# Editing an antibody Fv against a Thermobifida GntR-type protein

The target was an HTH gntR-type domain-containing protein from Thermobifida, possibly just one domain of it.

Target sequence: MEWTVPSDRYGPDTDIDAEAADPVWVQLASILAARIVAGRYQRGRVIPSENQVIGEFGVARSTVRKAVKLLVEEGLVRTVHGRGSYVREDLDV

Starting Fv, numbered sequentially along each chain: VH: EVKLVESGGGLVKPGGSLKLSCAASGFSLRNALMSWVRQTADKRLEWVASIDQGGNADYSGSVKGRFTISRDIARNILYLQMSSLRSEDTAMYYCARTEKEYSALVHWGQGTLVTVSS VL: DVVVTQTPLSLPVSLGDQASISCRSSEVVSDYQGEIWLEWYLQKPGQSPKLLIYKASNRFPGVPDRFSGSGSGTDFTLKISRVEAEDLGVYYCFDTDHEDPKFGGGTKLEIK

Computed backbone of the complex, before any changes:
């Protein structure tokens, strides 16, 4: 799957659309990435926890995990065991 | 009014299969986080499986590989396909809906009884 | 594996008594943001479970204020300040903070 940040279809306040062609976990990753790019989640600071994301979006825990894994793989966040996922300090967006 | 009605329970032999249904009304499964929870004869409760609006599913370790949660959005029915059934799967099966505002199982059906016995 | 233990298993009371039910998880029930995902449910005879408390201490709408939840870490408590007949049944805590959510074993509140 080709995934690009920033996205033309997803902004920081975009609602998840279960009828859209993109999988929900991709939409979630794109929204979280848009928040990082917009500076809503500050460099070097933690993004919302799995629980906070589940609560905000009403998705399964594994959906959140897929989304965060993509953020890690694409270099937007770094996971610190027991502490959460942090926006990378070296982001150039 | 949210309403959940389970059906499809019954007596089945070990190794057999059974498909449970949960008819939902008052909301659309399209946008819902749904779960199956079972209660054994000793009154213990066990989470079984969940499925979200994207169709992504989570399973307890005790049923993973044997059970499949799914939905028919057009008919607004949640399913649990059970295979390779064992005596320890004997339980009352409830479907339940998470309310996003509470992040908790707010709506429950009445349950459907599954008995796995020779 | 996470193990969730409730005590006592049976709690006989007189109407009007205070009741206290304990729930202990083998792992801390809190993420690094302080979110505590522990719930309490009541199942009355012949009924499905009903939500009482969410996120450890918040009463679900319509739940009487004689119910209170508290705790942090691994230890949580549900208190009923003055038991009424409608409160009788089996109480369950539910730890949803982990990949494999776990119910406690249940506590039966009954008339002594």
């Amino acid at each position: 799957m080709e995934w690009t940040v920033p996205s033309d279809r997803y902004g920081p306040d975009t609602d998840i659309d279960a009828e859209a062609a993109d999988p929900v976990w991709v939409q979630l990753a794109s929204i979280l990435a848009a928040r990082i790019v917009a500076g809503r989640y500050q460099r070097g600071r933690v993004i919302p926890s799995e629980n906070q994301v589940i609560g905000e979006f009403g998705v399964a825990r594994s959906t959140v995990r897929k989304a965060v894994k993509l953020l890690v793989e694409e270099g937007l966040v770094r996971t610190v065991h027991g502490r959460g996922s942090y926006v990378r300090e070296d982001l150039d967006v | 009014e949210v309403k959940l009605v389970e059906s499809g329970g019954g007596l089945v032999k070990p190794g057999g299969s059974l498909k449970l249904s949960c008819a939902a009304s008052g909301f659309s499964l399209r946008n819902a986080l749904m779960s199956w929870v079972r209660q054994t004869a000793d009154k213990r409760l066990e989470w079984v499986a969940s499925i979200d609006q994207g169709g992504n599913a989570d399973y307890s370790g005790s049923v993973k590989g044997r059970f499949t949660i799914s939905r028919d959005i057009a008919r607004n029915i949640l399913y649990l396909q059970m295979s390779s059934l064992r005596s320890e799967d004997t339980a009352m099966y409830y479907c339940a809906r998470t309310e996003k505002e509470y992040s908790a199982l707010v709506h429950w059906g009445q349950g459907t009884l599954v008995t796995v016995s020779s | 594996d996470v193990v969730v233990t409730q005590t006592p298993l049976s709690l006989p009371v007189s109407l009007g008594d205070q009741a206290s039910i304990s729930c202990r998880s083998s792992e801390v029930v809190s993420d690094y943001q302080g979110e505590i995902w522990l719930e309490w449910y009541l199942q009355k005879p012949g009924q499905s479970p009903k939500l009482l408390i969410y996120k450890a201490s918040n009463r679900f709408p319509g739940v009487p204020d004689r119910f209170s939840g508290s705790g942090s870490g691994t230890d949580f408590t549900l208190k009923i300040s003055r038991v009424e007949a409608e409160d009788l049944g089996v109480y369950y805590c539910f730890d949803t903070d982990h990949e494999d959510p776990k119910f406690g074993g249940g506590t039966k509140l009954e008339i002594k």

All structures were computed, and whether an edit strengthened, weakened or preserved binding was predicted rather than measured.

## 1. Heavy-chain Leu33Pro

Heavy-chain Leu33, in CDR-H1, rested against Gly58 in a loop between two target helices. With proline there, the incumbent, still the starting design, was predicted to be by far the better binder, and it stayed. The variant could not be placed reliably on the target. Glycine has no side chain and leaves its backbone open for a neighbour to cover. Proline probably lacked the reach, and may also have distorted the CDR.

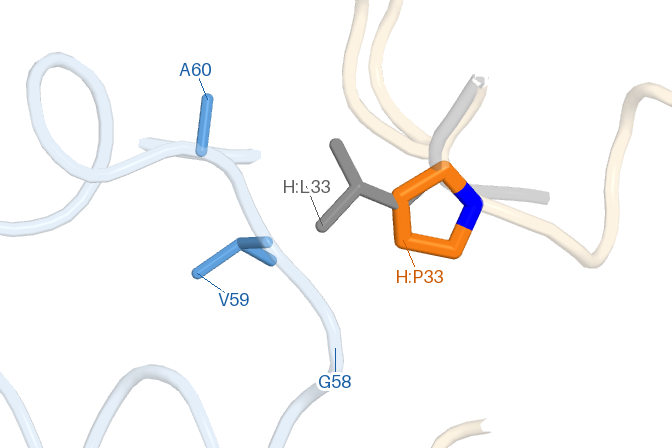
Heavy-chain Leu33Pro laid onto the incumbent's pose near target Gly58, Val59 and Ala60, with the old side chain gray, the new one orange and target residues blue. The close-ups each come from a single predicted structure, whose polar contacts are dashed; some don't hold up in repeat predictions, and the text doesn't count them.

## 2. Heavy-chain Leu33Tyr and light-chain Tyr32Trp

Heavy-chain Leu33 covered target Gly58. Light-chain Tyr32, in CDR-L1, lay against target Val46 and Ser49 and hydrogen-bonded to the backbone of Ile47 and Ser49. With both enlarged, the Fv was expected to bind much less tightly, and the pair was dropped. No dependable binding arrangement emerged. Either ring could have crowded the interface, and tryptophan also lacks tyrosine's hydroxyl.

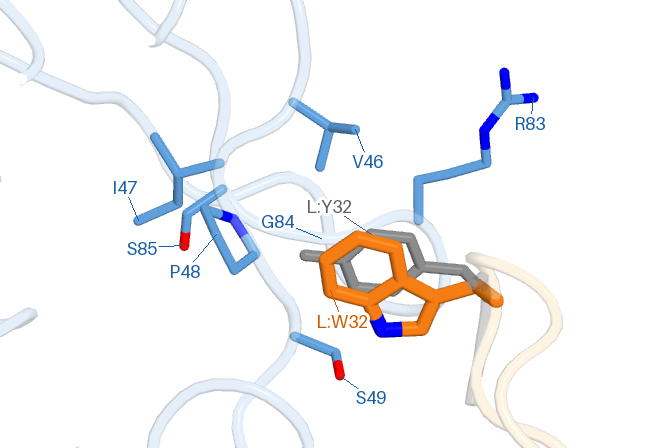
Light-chain Tyr32Trp beside target Val46, Ile47, Ser49 and Arg83.

## 3. Heavy-chain Asp52Pro and Lys100Gln

Heavy-chain Asp52, in CDR-H2, sat against target Val59 and Ala60, hydrogen-bonding to the Ala60 backbone and to Thr63. Heavy-chain Lys100, in CDR-H3, ran along target Glu56, Phe57 and Gly58 and bonded to the Glu56 backbone. Introducing these edits sharply lowered predicted binding, so neither was kept. The complex became too uncertain to read. Aspartate suits the start of a helix, where backbone NH groups lack partners, and proline could not fill that role. This design alone could not separate the edits, however.

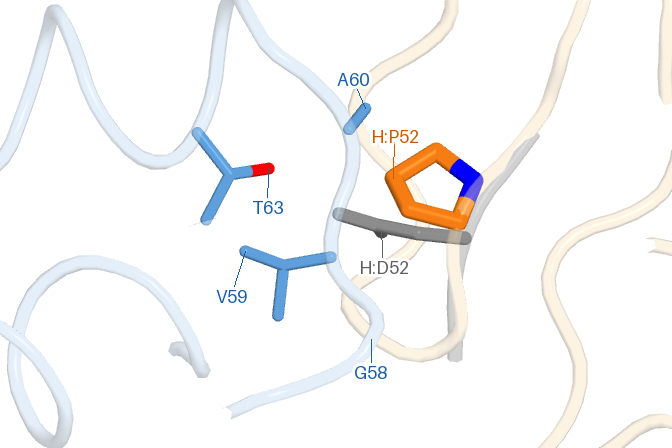
Heavy-chain Asp52Pro laid onto the incumbent's pose near target Val59, Ala60 and Thr63.

## 4. Heavy-chain Asp58Ser

Heavy-chain Asp58, in CDR-H2, hydrogen-bonded to target Ser62, near the start of the same helix. Under this edit, computed binding was far worse, and aspartate stayed. The variant had no trustworthy placement. Serine can form hydrogen bonds, but it is shorter and neutral, which suggested that the carboxylate's reach or charge mattered beside the helix's partially positive end.

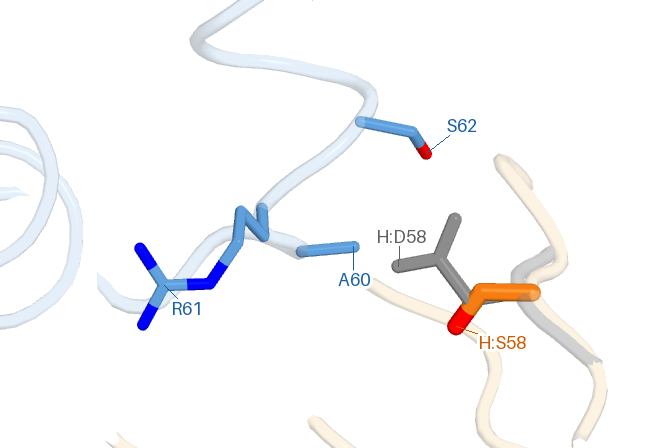
Heavy-chain Asp58Ser laid onto the incumbent's pose near target Ala60, Arg61 and Ser62.

## 5. Heavy-chain Asn31Gln and Asp52Leu

Heavy-chain Asn31, in CDR-H1, only grazed target Ala18, while heavy-chain Asp52 bonded to target Ala60 and Thr63. Placed in the incumbent, the pair appeared strongly unfavorable to predicted binding and was discarded. How the variant would sit was unresolved. Leucine resembles aspartate in shape but cannot accept hydrogen bonds, making it the likelier cause, though the glutamine was not tested separately.

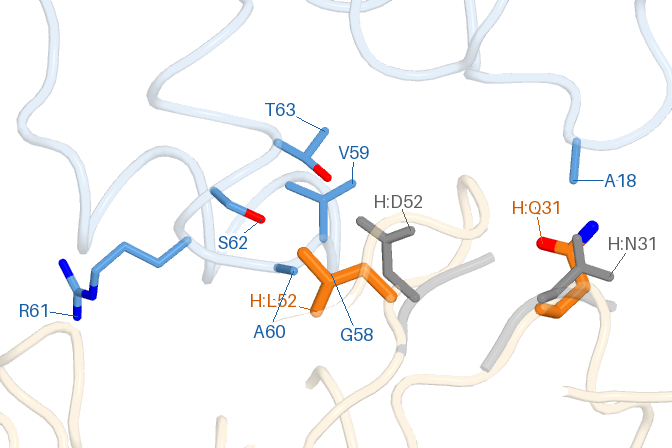
Heavy-chain Asn31Gln and Asp52Leu laid onto the incumbent's pose near target Ala18, Ala60 and Thr63.

## 6. Heavy-chain Lys100Met and light-chain Asp31Asn

Heavy-chain Lys100 lay along target Glu56 to Gly58, and light-chain Asp31, in CDR-L1, touched and hydrogen-bonded to target Ser49. Against these edits, the incumbent remained the better predicted binder. Met100 kept target Phe57 and Gly58 but lost Glu56, and Asn31 held no lasting contact. Light-chain Tyr32 also left target Val46. Each edit removed a hydrogen bond, so either could have contributed.

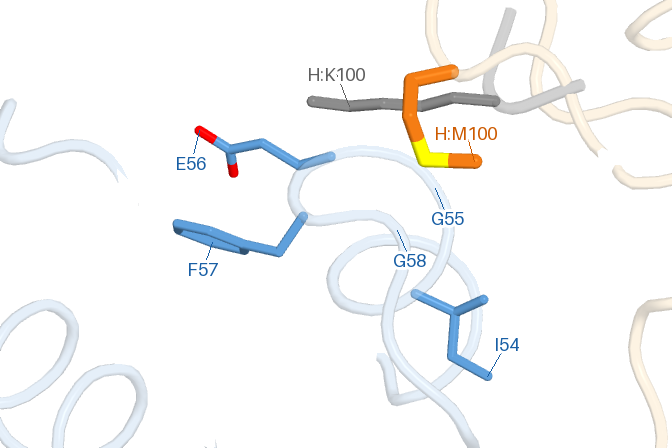
Heavy-chain Lys100Met beside target Glu56, Phe57 and Gly58.

## 7. Heavy-chain Gly54Thr

Heavy-chain Gly54, in CDR-H2, just brushed target Val24. With threonine, the Fv was expected to bind much less tightly, and the edit was rejected. No credible complex resulted. So faint a contact did not explain the loss. Glycine may have allowed a tight turn, or left room that a branched side chain could not.

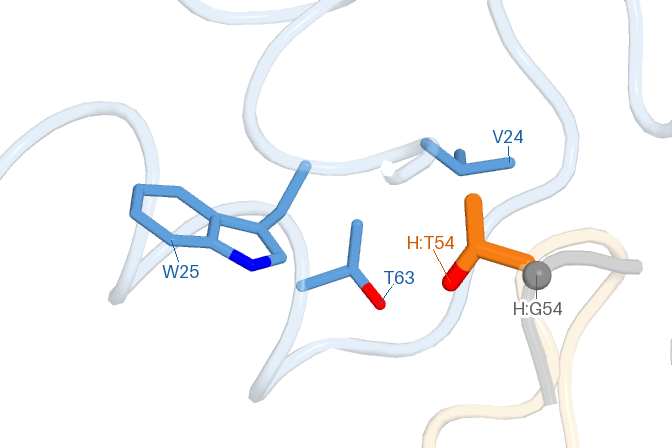
Heavy-chain Gly54Thr laid onto the incumbent's pose near target Val24, Trp25 and Thr63.

## 8. Heavy-chain Arg30Asn

Heavy-chain Arg30, in CDR-H1, lay against target Glu19 and formed a salt bridge with it. Introducing asparagine raised predicted binding, and this design became the incumbent. Asn30 settled against target Ala18 instead. The heavy-chain Ala57 backbone gained a hydrogen bond to target Ser62, and light-chain Gln33 reached target Val46. Exposed salt bridges often contribute little because water competes for both partners, and the shorter residue may have let the whole Fv seat better.

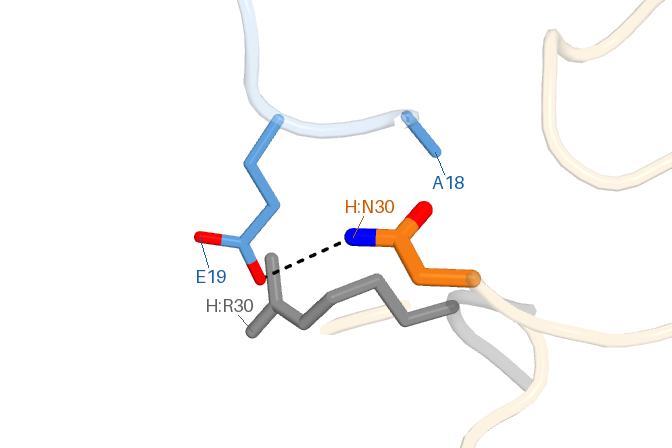
Heavy-chain Arg30Asn beside target Ala18 and Glu19.

## 9. Light-chain Asp31Glu and Thr96Ile

Light-chain Asp31 bonded to target Ser49, and light-chain Thr96, in CDR-L3, used its backbone to bond to target Asn51 and Arg61. Under these edits, modelled binding was worse, so the incumbent stood. Glu31 had no persistent partner, and Ile96 only skimmed Asn51 and Arg61. Light-chain Tyr32 shifted from target Arg83 and Gly84 toward Pro48 and Gln52, while heavy-chain Asp58 eased away from target Ser62. Glutamate kept the charge yet lost Ser49, hinting that length mattered, but isoleucine could equally have displaced the light chain.

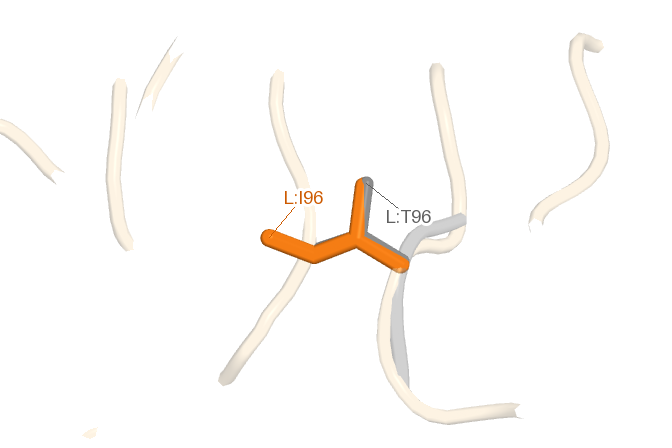
Light-chain Thr96Ile, with no target residue near enough to draw.

## 10. Heavy-chain Gln53Leu and light-chain Tyr32His

Heavy-chain Gln53, in CDR-H2, touched target Ala18 and bonded to the Phe57 backbone. Light-chain Tyr32 contacted target Val46, Ser49, Arg83 and Gly84. Together the edits appeared favorable to predicted binding, and both entered the incumbent. Leu53 gave up the hydrogen bond but spanned target Ala18 and Val24, while His32 retained Val46 and Ser49. Heavy-chain Leu33 lost a contact with target Ala60, and heavy-chain Asp58 loosened against target Ser62. Covering a nonpolar patch with leucine was a plausible benefit, although neither edit could be credited alone.

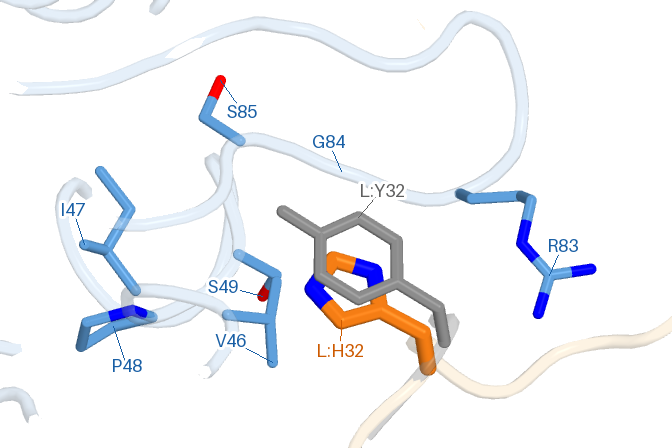
Light-chain Tyr32His beside target Val46, Ser49, Arg83 and Gly84.

## 11. Heavy-chain Asp52Tyr and Asp58Ser

Heavy-chain Asp52 bonded to target Ala60 and Thr63. Heavy-chain Asp58 now bonded to the backbone of target Arg61 and Ser62 as well as the Ser62 side chain. The incumbent was predicted to outperform this variant by a wide margin and was retained. The variant's position could not be established. Both carboxylates at the helix start were gone, but Asp58Ser had been very damaging alone, so little could be inferred about tyrosine.

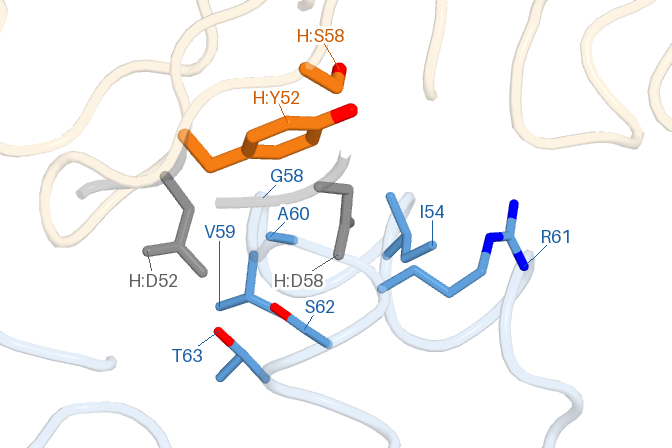
Heavy-chain Asp52Tyr and Asp58Ser beside target Ala60, Arg61, Ser62 and Thr63.

## 12. Heavy-chain Asn56Ala

Heavy-chain Asn56, in CDR-H2, hydrogen-bonded to target Thr63 and Lys66. With alanine, the Fv was expected to bind about as tightly, and the incumbent was left unchanged. Ala56 made only glancing contact with target Ala60, Ser62 and Thr63. The asparagine's bonds were apparently worth little more than the bonds to water they replaced.

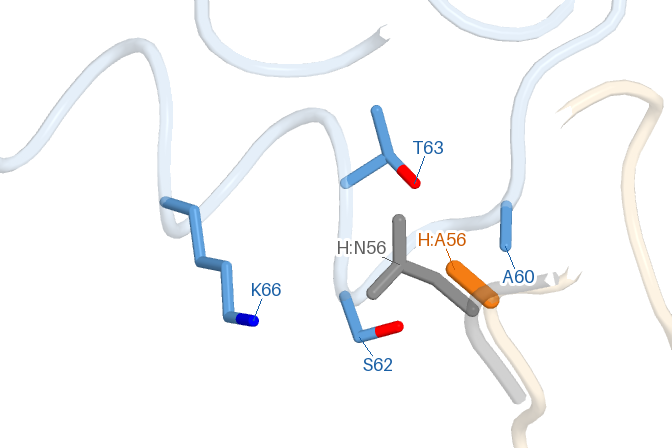
Heavy-chain Asn56Ala beside target Ser62, Thr63 and Lys66.

## 13. Light-chain Asp97Ala

Light-chain Asp97, in CDR-L3, hydrogen-bonded to target Asn51. Introducing alanine raised computed binding, and the edit was carried forward. Ala97 sat lightly near target Asn51 and Arg61, and heavy-chain Asn56 gained a bond to target Ser62. The contacts did not clearly explain the gain. Stripping water from a carboxylate is costly, and the bond to Asn51 may not have repaid that cost.

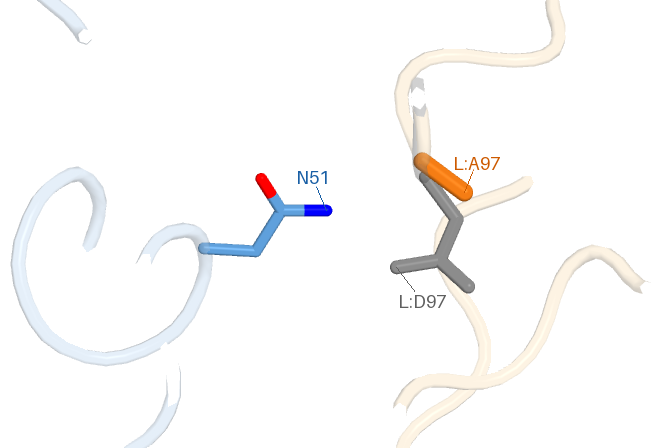
Light-chain Asp97Ala beside target Asn51.

## 14. Heavy-chain Asp58His

Heavy-chain Asp58 still engaged target Ser62 and the Arg61 backbone. Under this edit, predicted binding was far worse, so it was set aside. The modelled complex was unreliable. Smaller serine and larger histidine had now both fared badly, suggesting that polarity was insufficient and that the helix start called for a compact, negatively charged acceptor.

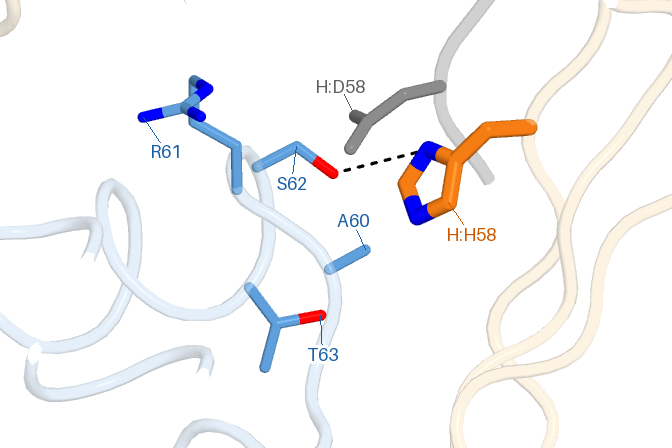
Heavy-chain Asp58His beside target Arg61, Ser62 and Thr63.

## 15. Heavy-chain Leu33Ala

Heavy-chain Leu33 now covered target Gly58 and Val59. Placed in the incumbent, alanine appeared strongly unfavorable to predicted binding, and leucine stayed. Ala33 scarcely reached Gly58, and heavy-chain Leu53 lost target Val24. Alanine lacks proline's backbone constraints, so missing nonpolar bulk was the simplest explanation common to both.

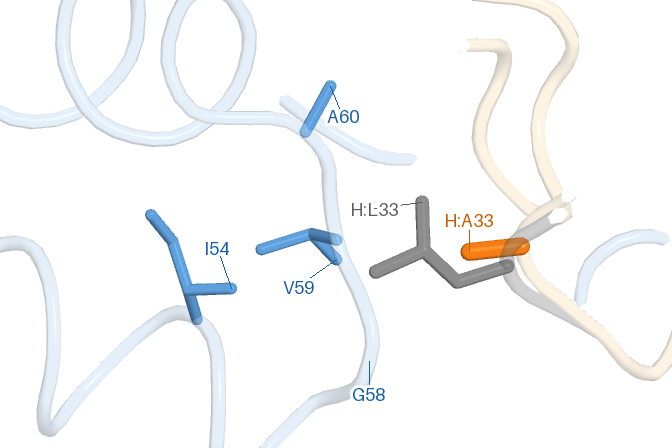
Heavy-chain Leu33Ala beside target Gly58, Val59 and Ala60.

## 16. Heavy-chain Leu53Val and Asn56Pro

Heavy-chain Leu53 spanned target Ala18 and Val24, and heavy-chain Asn56 bonded to target Ser62, Thr63 and Lys66. Faced with this pair, the incumbent was by far the better predicted binder and remained in place. The variant found no convincing placement. Since alanine had been tolerated at heavy-chain position 56, the lost hydrogen bonds were an unlikely cause. Proline may have bent CDR-H2, or valine may have fallen short of the nonpolar patch.

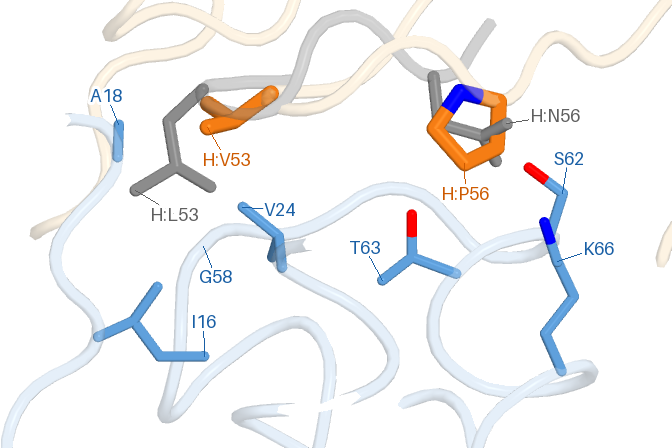
Heavy-chain Leu53Val and Asn56Pro beside target Ala18, Val24, Thr63 and Lys66.

## 17. Heavy-chain Lys100Gln

Heavy-chain Lys100 lay along target Glu56, Phe57 and Gly58. With glutamine, the Fv was expected to bind about as tightly, and lysine was retained. Gln100 kept those contacts and hydrogen-bonded to the Glu56 backbone. The positive charge therefore seemed dispensable, which pointed to Asp52Pro as the main problem in design 3.

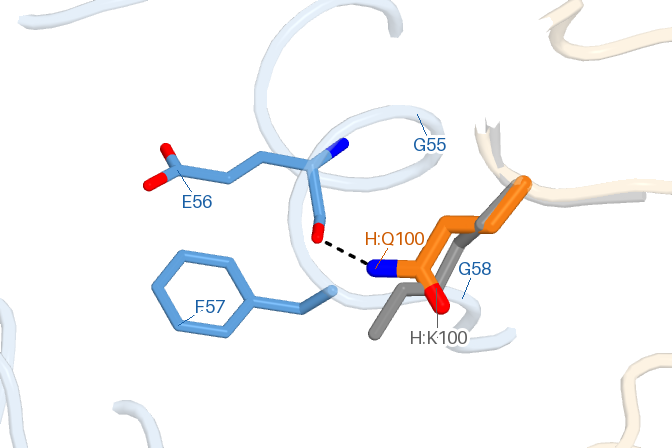
Heavy-chain Lys100Gln beside target Glu56, Phe57 and Gly58.

## The final design

The best design overall was design 13, carrying heavy-chain Arg30Asn and Gln53Leu with light-chain Tyr32His and Asp97Ala. It was predicted to bind far better than the starting Fv, with a confidently modelled interface.

Final sequence: VH: EVKLVESGGGLVKPGGSLKLSCAASGFSLNNALMSWVRQTADKRLEWVASIDLGGNADYSGSVKGRFTISRDIARNILYLQMSSLRSEDTAMYYCARTEKEYSALVHWGQGTLVTVSS VL: DVVVTQTPLSLPVSLGDQASISCRSSEVVSDHQGEIWLEWYLQKPGQSPKLLIYKASNRFPGVPDRFSGSGSGTDFTLKISRVEAEDLGVYYCFDTAHEDPKFGGGTKLEIK

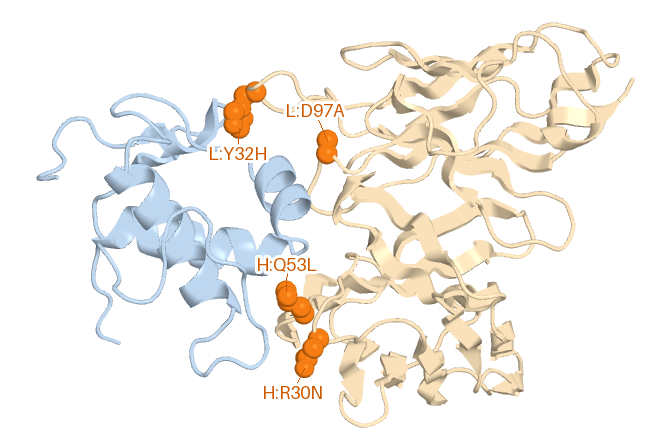
The final complex, with the target pale blue, the binder pale orange and side chains that differ from the start as orange spheres.

## What this target wants from a binder

The predictions favored a close fit to the target's Gly58 to Thr63 stretch, where a loop entered a helix. They called for leucine-sized nonpolar bulk at heavy-chain position 33, aspartate at 58 and glycine at 54. Aspartate at heavy-chain 52 also looked important, although it was never changed alone.

Nearby, they favored asparagine over arginine at heavy-chain 30, and leucine at heavy-chain 53 over target Ala18 and Val24, the latter judged only alongside light-chain His32. On the light chain, alanine was preferred to aspartate at 97. Light-chain Asp31 seemed worth keeping for target Ser49, on evidence from paired edits. Light-chain Trp37 against target Asn51, and light-chain Glu99 paired with target Arg65, persisted but went untested.

Heavy-chain positions 56 and 100 were more forgiving, accepting alanine and glutamine respectively. The predictions argued against shrinking heavy-chain Leu33, removing the CDR-H2 carboxylates or placing proline in CDR-H1 or CDR-H2. They also cautioned against keeping a polar contact merely because it was there, since every edit carried forward replaced a residue that had once made a hydrogen bond or salt bridge to the target.